# Tuning a nanobody against a fungal EH domain

The target is the EH domain of Increased rDNA silencing protein 4 from *Pyricularia oryzae*: ERRRYEALWASNRGLLLPPKDGGVGQQHQQQQPEDLVANVVVRDLWSRSRLPHDELAEVWDLVDLGRRGSLSKEEFVVGMWLIDMRLRGRKIPPRVSQSVWDSVKGL

The starting binder is a nanobody: EVQLVESGGGLVQPGGSLRLSCAASGFTSSIYAMGWFRQAPGQEREFVALIKIYNGNADYEDSAKGRFTISRDNAKNTVYLQMNSLKPEDTGVYFCAASVLPGGGRDEYDYWGQGTQVTVSS

Predicted complex (target, then binder):
């Protein structure tokens, strides 16, 4: 399961980069630090699951360790796994165990 | 059109209480969080409190803990700030704010009200 999410992330690498907009005021196109995925991008992607917005907010809060309006690759992958669990009929857990975090370390 | 309408500000003596309200309307997306910020003249706007709409969890800046309570009425799309034991340093314009995006925390709100004046003085 985790290996599938890592492969899915690798095949969807563009999801970790903000969409191009013609109005960026920086001197060159800048990747988000540490391959972060912005909350607006995550909201669009996770809404495609058709899960209730309350459940998506719950998933975000479970994985958002940095609390800066974006998710790291590791946080994003765990969030995808939680959404997949929920779509398969499992409950969203009240916390994400350290063993789950350890399994995605270094992505 | 999105609107946040604050009410309940006024003049109060030190030690007194006020209850601020913020009614939200016109949102096409679910609101993730609503909060209160305050700004004294010549100062930066500072965070006071927030509440997450989906679960009711609240967070407060340190000086508000134990004196202020944020609450929600989801049926009315309204949040309240009950302010007790008011001090002169609580004086300022109080702004309601809302975010439709998760994880913005204390610093990232998409929508702002016009503000309501709170004055605490003898």
């Amino acid at each position: 399961e985790r290996r599938r999410y890592e492969a899915l992330w690798a095949s969807n690498r563009g999801l970790l980069l903000p969409p191009k907009d013609g109005g960026v005021g920086q001197q060159h196109q800048q990747q988000q630090p540490e391959d972060l995925v912005a909350n607006v991008v995550v909201r669009d992607l996770w809404s495609r699951s058709r899960l209730p917005h309350d459940e998506l907010a719950e998933v975000w809060d479970l994985v958002d360790l940095g609390r800066r309006g974006s998710l790291s690759k590791e946080e994003f992958v765990v969030g995808m796994w939680l959404i997949d669990m929920r779509l398969r009929g499992r409950k969203i857990p009240p916390r994400v165990s350290q063993s789950v975090w350890d399994s995605v370390k270094g992505l | 059109e999105v609107q946040l309408v604050e009410s309940g500000g006024g003049l109060v003596q030190p030690g007194g209480s006020l209850r601020l309200s913020c009614a939200a309307s016109g949102f096409t997306s679910s609101i993730y969080a609503m909060g209160w910020f305050r700004q004294a003249p010549g100062q930066e706007r500072e965070f006071v409190a927030l509440i997450k709409i989906y679960n009711g969890n609240a967070d407060y800046e340190d000086s508000a803990k134990g004196r202020f309570t944020i609450s929600r009425d989801n049926a009315k799309n309204t949040v309240y700030l009950q302010m007790n034991s008011l001090k002169p340093e609580d004086t300022g314009v109080y702004f309601c704010a809302a975010s439709v995006l998760p994880g913005g925390g204390r610093d990232e709100y998409d929508y702002w009200g016009q503000g309501t004046q709170v004055t605490v003085s003898s």

The site spans helical target residues from Asn39 to Trp46 and His53 to Asp61, plus loop residues Asp64 and Arg67. Numbering is sequential along each chain, not by an antibody scheme. All structures and binding effects here are computed, not measured.

## Round 1

In the binder's CDR3, Leu101 rests against target Asn39, Val40 and Arg43, and Pro102 against Trp60. What does L101A+P102F do?

Prediction: The modelled interaction gets stronger, making this the baseline. Ala101 only grazes the target, while Phe102 keeps a backbone hydrogen bond to target Asn39 and contacts Arg43, His53, Leu56, Ala57 and Trp60. The ring may cover more nonpolar surface, though neither substitution is isolated.

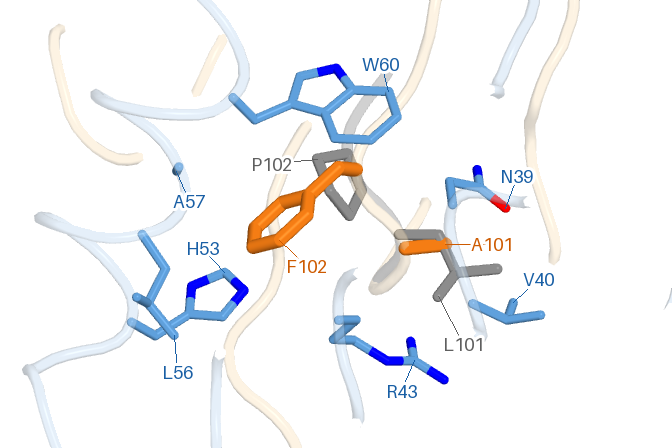
L101A+P102F, with old side chains gray, new ones orange, and target residues including Arg43 and Trp60 blue. These views use one predicted model apiece and draw its polar contacts as dashes; a bond that most other predictions lack is treated as absent in the text.

## Round 2

Binder Phe102 spans the target patch from Arg43 to Trp60. What happens with the reversal F102P?

Prediction: The modelled interaction becomes much weaker, and no reliable pose emerges. Proline probably cannot replace the ring's broad packing.

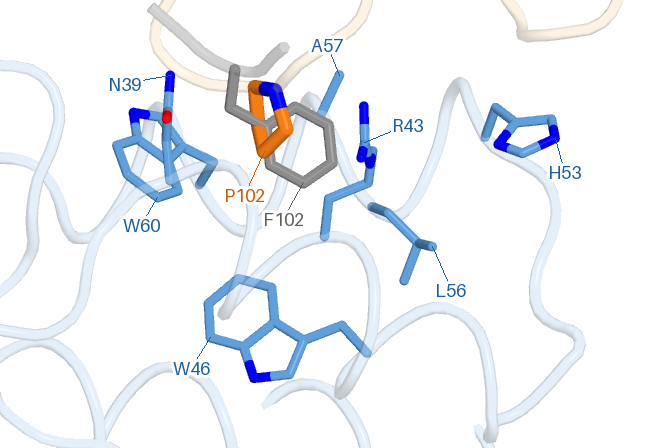
F102P beside target Arg43, Leu56 and Trp60.

## Round 3

Binder Val100 hydrogen-bonds through its backbone to target Arg43, and Ala101 skims Asn39, Val40 and Arg43. How does V100T+A101L fare?

Prediction: Modelled strength is about the same, so the baseline stays. Thr100 adds a hydrogen bond to target Arg43, and Leu101 meets Asn39 and Val40. Binder Tyr32 trades target Asp61 for His53, so gains and losses may cancel.

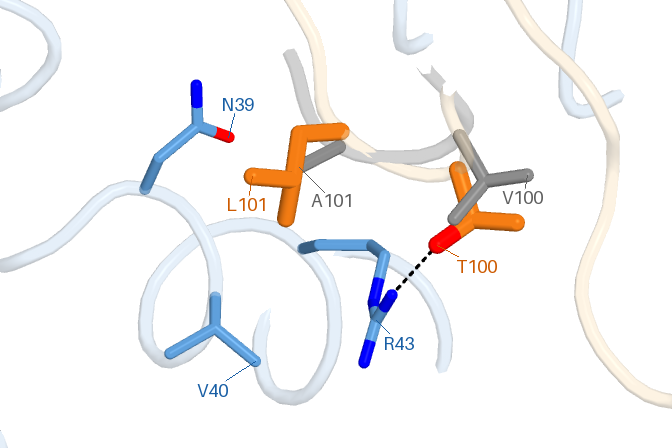
V100T+A101L near target Asn39, Val40 and Arg43.

## Round 4

Binder Ser30, in CDR1, touches target His53, as does the Phe102 ring. What follows from S30G+F102P?

Prediction: A far weaker modelled interaction results, without a dependable pose. F102P alone does likewise, so Gly30 cannot be judged here.

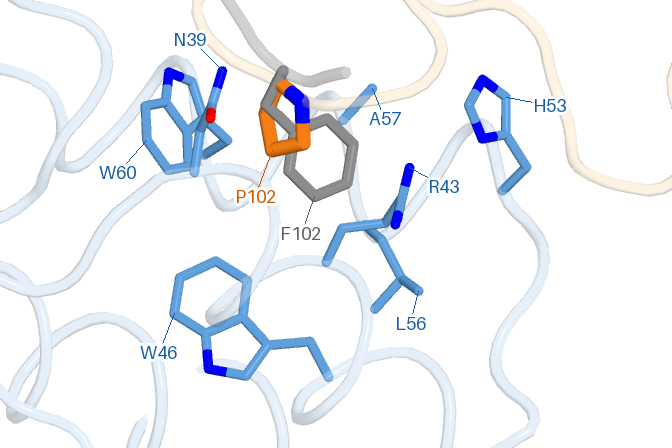
F102P near target His53, Ala57 and Trp60.

## Round 5

Binder Ala101 scarcely reaches target Asn39, Val40 and Arg43. What does A101L do alone?

Prediction: It strengthens the modelled interaction and joins the baseline. Leucine lies against target Asn39 and Val40, probably filling space that alanine leaves open. The baseline now differs from the start only by P102F, isolating the ring's benefit.

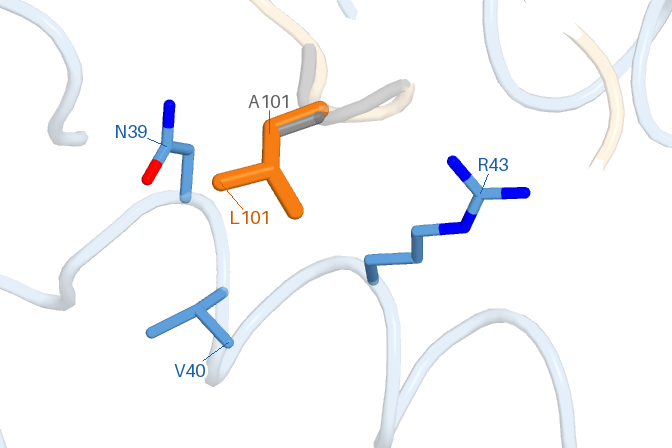
A101L beside target Asn39, Val40 and Arg43.

## Round 6

Binder Ile31, in CDR1, brushes target His53, part of the patch under Phe102. What about I31E+F102L?

Prediction: The modelled interaction weakens. Glu31 finds no steady partner, while Leu102 exchanges target His53 for Trp46. Leucine may fill the patch less well, or glutamate may be disfavored near this acidic helix.

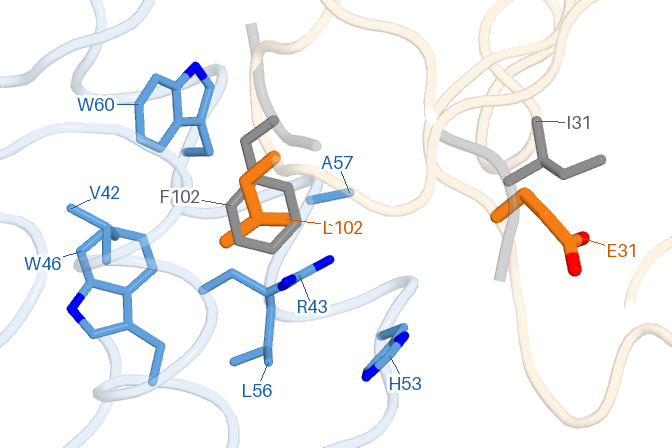
I31E+F102L with target Trp46, His53 and Trp60.

## Round 7

Binder Tyr54, in CDR2, lies along target Asp54, Ala57, Glu58 and Asp61, hydrogen-bonding to the last. What does Y54S change?

Prediction: The modelled interaction gets much weaker. Ser54 makes no lasting contact, the pose shifts, and binder Leu101 leaves target Asn39 and Val40. Serine retains a hydroxyl but apparently lacks the reach and surface to brace this helix.

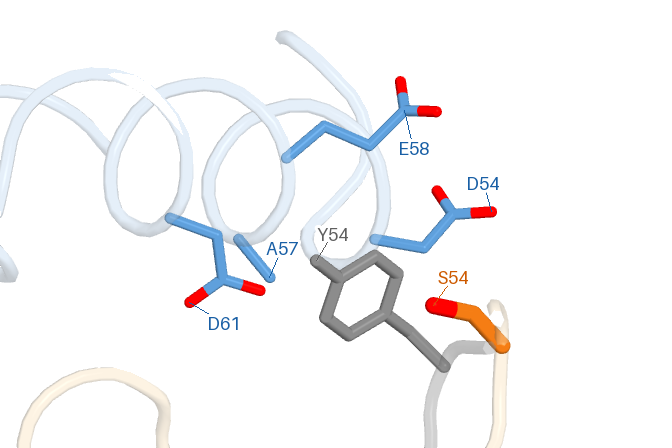
Y54S facing target Asp54, Ala57, Glu58 and Asp61.

## Round 8

Binder Leu101 covers target Asn39 and Val40, next to the patch holding Phe102. How does L101S+F102W compare?

Prediction: Modelled binding is far weaker. Ser101 merely grazes target Arg43. Trp102 reaches target Val42 and Trp46 but loses His53, and its backbone bond moves from Asn39 to Arg43. Lost leucine packing, a bulkier ring displacing the loop, or both could be responsible.

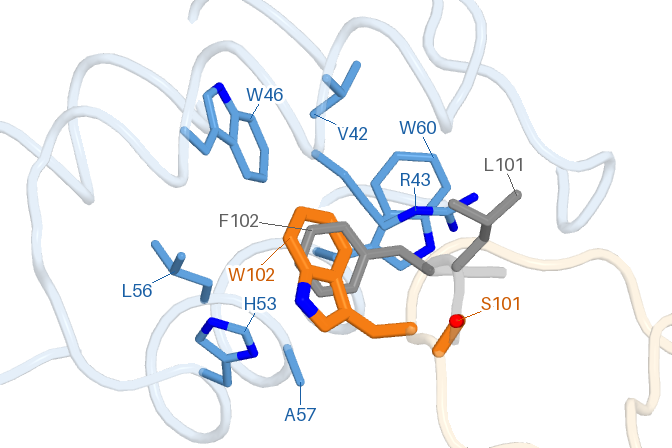
L101S+F102W near target Val42, Arg43 and Trp46.

## Round 9

Binder Val100 meets target Arg43 through its backbone, and Phe102 packs between Arg43 and Trp60. What comes of V100Y+F102L?

Prediction: The pair greatly weakens the modelled interaction. Tyr100 bonds to target Arg43 and His53, and Leu102 keeps the ring's partners. However, binder Tyr32 loses packing against target Asp61, as does Leu101 against Asn39, so the new contacts may cost the surrounding fit.

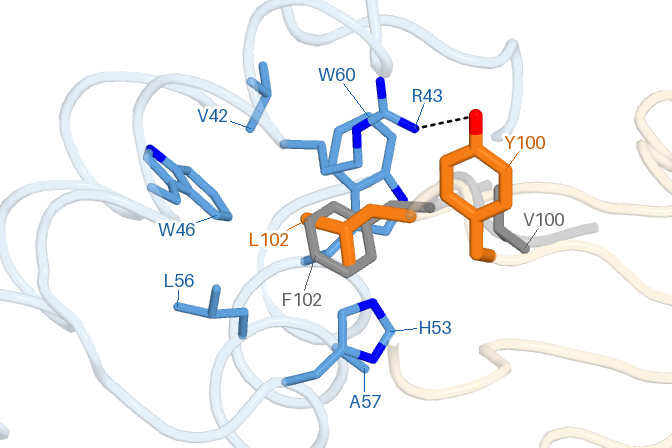
V100Y+F102L with target Arg43, His53 and Trp60.

## Round 10

Binder Ile31 lightly touches target His53, while Phe102 covers Leu56, Trp60 and their neighbors. What does I31Q+F102E do?

Prediction: The modelled interaction is much weaker, with no trustworthy pose. Putting a carboxylate on a largely nonpolar patch is a plausible cause, although Gln31 may contribute.

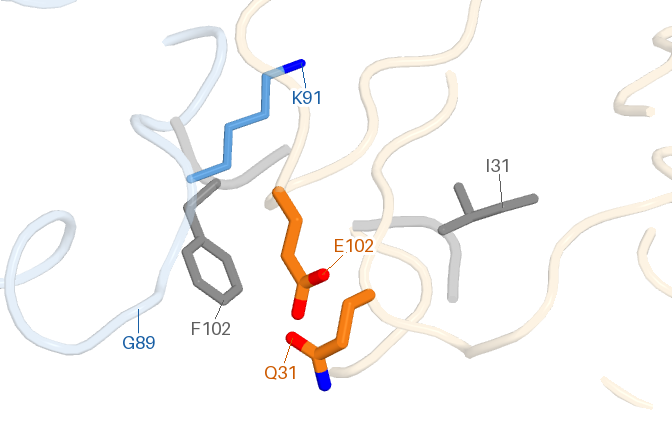
I31Q+F102E, with the old binder laid onto the new pose near target Gly89 and Lys91.

## Round 11

Binder Ser30 contacts target His53, and Tyr54 follows the helix from Asp54 to Asp61. What is the effect of S30T+Y54K?

Prediction: The modelled interaction gets weaker. Lys54 forms a salt bridge with target Asp54, but Thr30 has no steady contact, the pose shifts, and binder Leu101 loses its packing. A complementary charge may not make up for tyrosine's broad face.

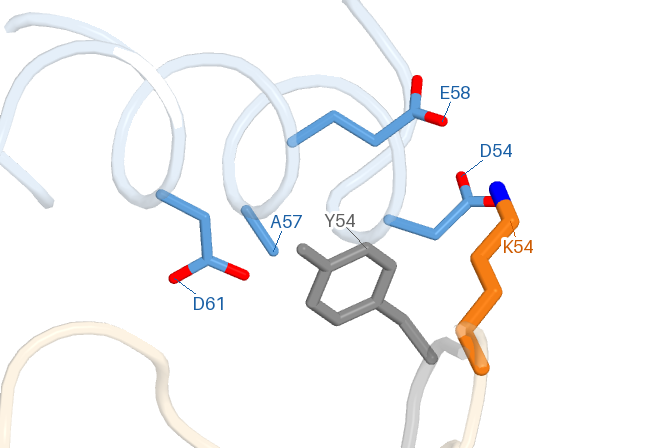
Y54K opposite target Asp54, Glu58 and Asp61.

## Round 12

Binder Ser30 sits against target His53, and Val100 has a backbone bond to Arg43. How does S30G+V100T turn out?

Prediction: A stronger modelled interaction makes this the baseline. The Gly30 backbone hydrogen-bonds to target His53, Thr100 bonds to Arg43, and binder Phe102 gains target Val42. Glycine's flexibility and threonine's hydroxyl may both help, but neither is tested alone.

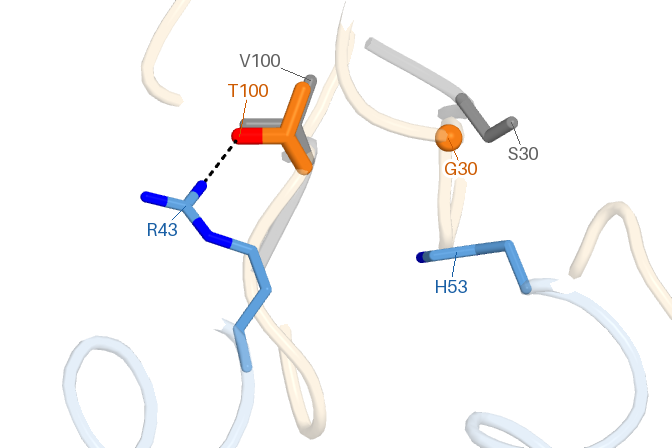
S30G+V100T beside target Arg43 and His53.

## Round 13

Binder Phe102 now touches target Val42, Arg43, His53, Leu56, Ala57 and Trp60. What happens with F102V?

Prediction: The modelled interaction weakens sharply, and the binder's placement becomes uncertain. Valine is hydrophobic but probably too short to span the patch.

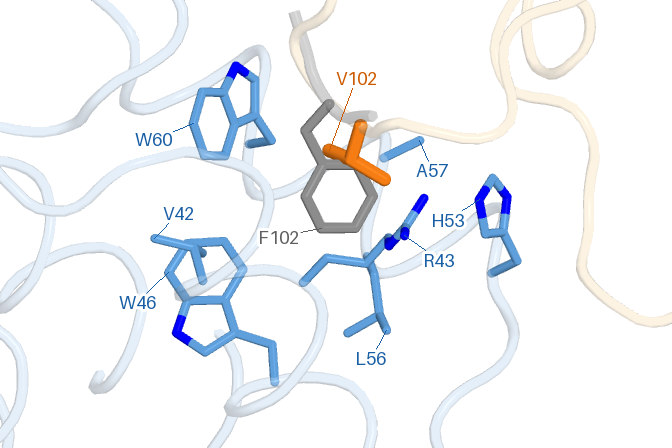
F102V among target Val42, Leu56 and Trp60.

## Round 14

Binder Ile31 skims target His53, and Gly103, in CDR3, skims Trp60 and Asp64. What about I31H+G103E?

Prediction: Modelled binding becomes far weaker, with no convincing pose. Glu103 might crowd the loop or repel target Asp64, but no contacts confirm this, and His31 could also matter.

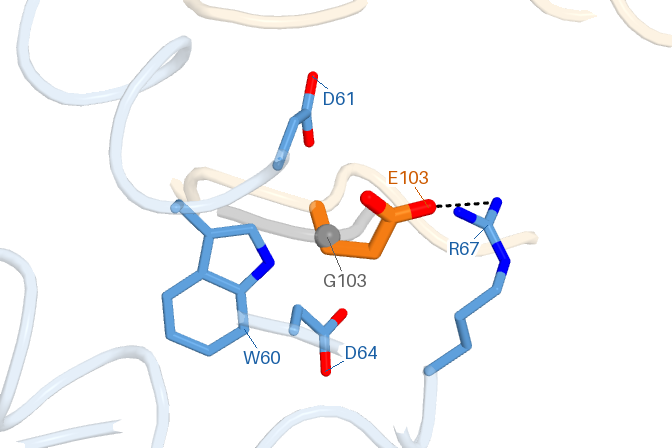
G103E near target Trp60, Asp61 and Asp64.

## Round 15

Binder Glu108, in CDR3, hydrogen-bonds to target Asn39. What does E108M do?

Prediction: The modelled interaction is essentially unchanged, and the baseline keeps glutamate. Methionine settles against target Arg68 and Gly69, perhaps offsetting the lost bond.

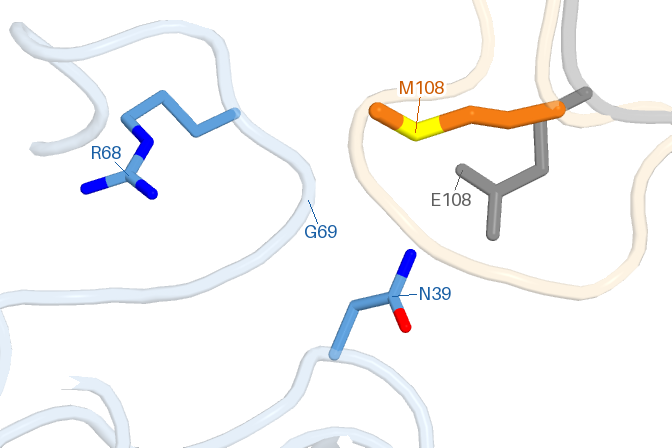
E108M with target Asn39, Arg68 and Gly69.

## Round 16

Binder Gly30 has a backbone bond to target His53, and Phe102 fills the adjoining patch. What follows from G30F+F102P?

Prediction: The modelled interaction comes out weaker. Phe30 covers target His53, Asp54 and Ala57, while Pro102 reaches only Asn39 and Trp60. A ring in CDR1 apparently does not repay the one removed from CDR3.

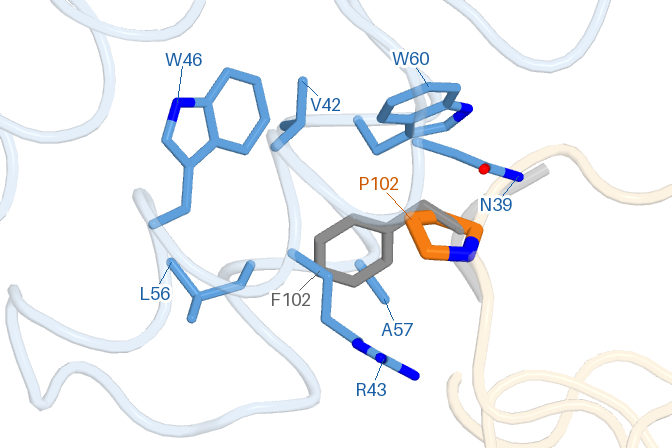
F102P beside target Asn39, Arg43 and Trp60.

## Round 17

Binder Tyr32, in CDR1, touches target Ala57 and hydrogen-bonds to Asp61, while Phe102 lies over Leu56, Ala57 and Trp60. How does Y32R+F102L fare?

Prediction: The modelled interaction gets much weaker. Arg32 bonds to target His53 instead of Asp61, Leu102 loses His53 and Ala57, and binder Gly30 loses its backbone bond. Removing both rings probably loosens the fit along this helix.

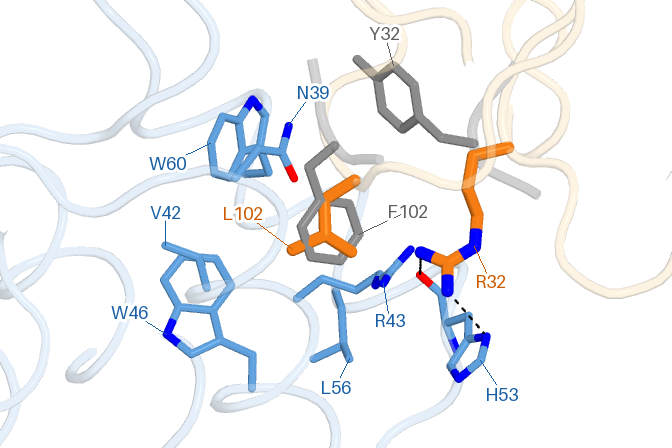
Y32R+F102L near target His53, Leu56 and Trp60.

## What this target wants

The best design is the round 12 baseline, carrying S30G+V100T+P102F: EVQLVESGGGLVQPGGSLRLSCAASGFTSGIYAMGWFRQAPGQEREFVALIKIYNGNADYEDSAKGRFTISRDNAKNTVYLQMNSLKPEDTGVYFCAASTLFGGGRDEYDYWGQGTQVTVSS

Its modelled interaction is much stronger than the starting design's, and its interface is predicted with moderate confidence.

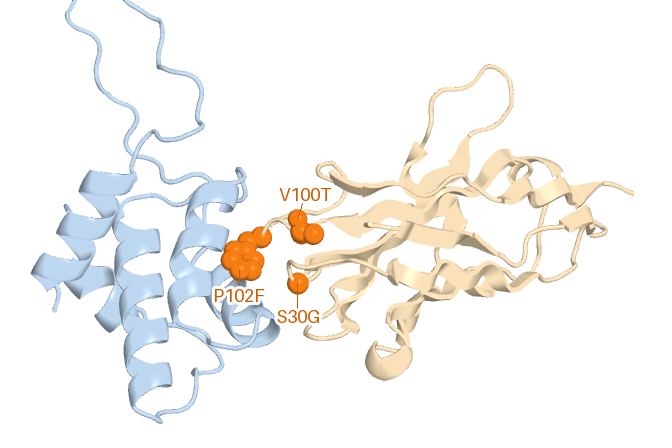
The final complex, with the target pale blue, the binder pale orange and the S30G+V100T+P102F side chains as orange spheres.

The predictions favor an interface carried by three binder side chains. Phe102 puts an aromatic ring on the patch around target Leu56 and Trp60. Tyr54 lays a ring along the acidic helix and hydrogen-bonds to target Asp61. Leu101 supplies nonpolar bulk against target Asn39 and Val40.

Around them, binder Gly30 and Thr100 are favored as a pair, offering hydrogen bonds to target His53 and Arg43. Binder Tyr32 and Lys52 meet target Asp61 through a hydrogen bond and a salt bridge, though neither contribution is isolated. Binder position 108 accepts glutamate or methionine.

The predictions argue against proline or valine at binder position 102 and serine at 54. Designs with leucine, tryptophan or glutamate at 102, lysine at 54, or glutamate at 103 also fare worse, although each carries a second substitution that may share the blame.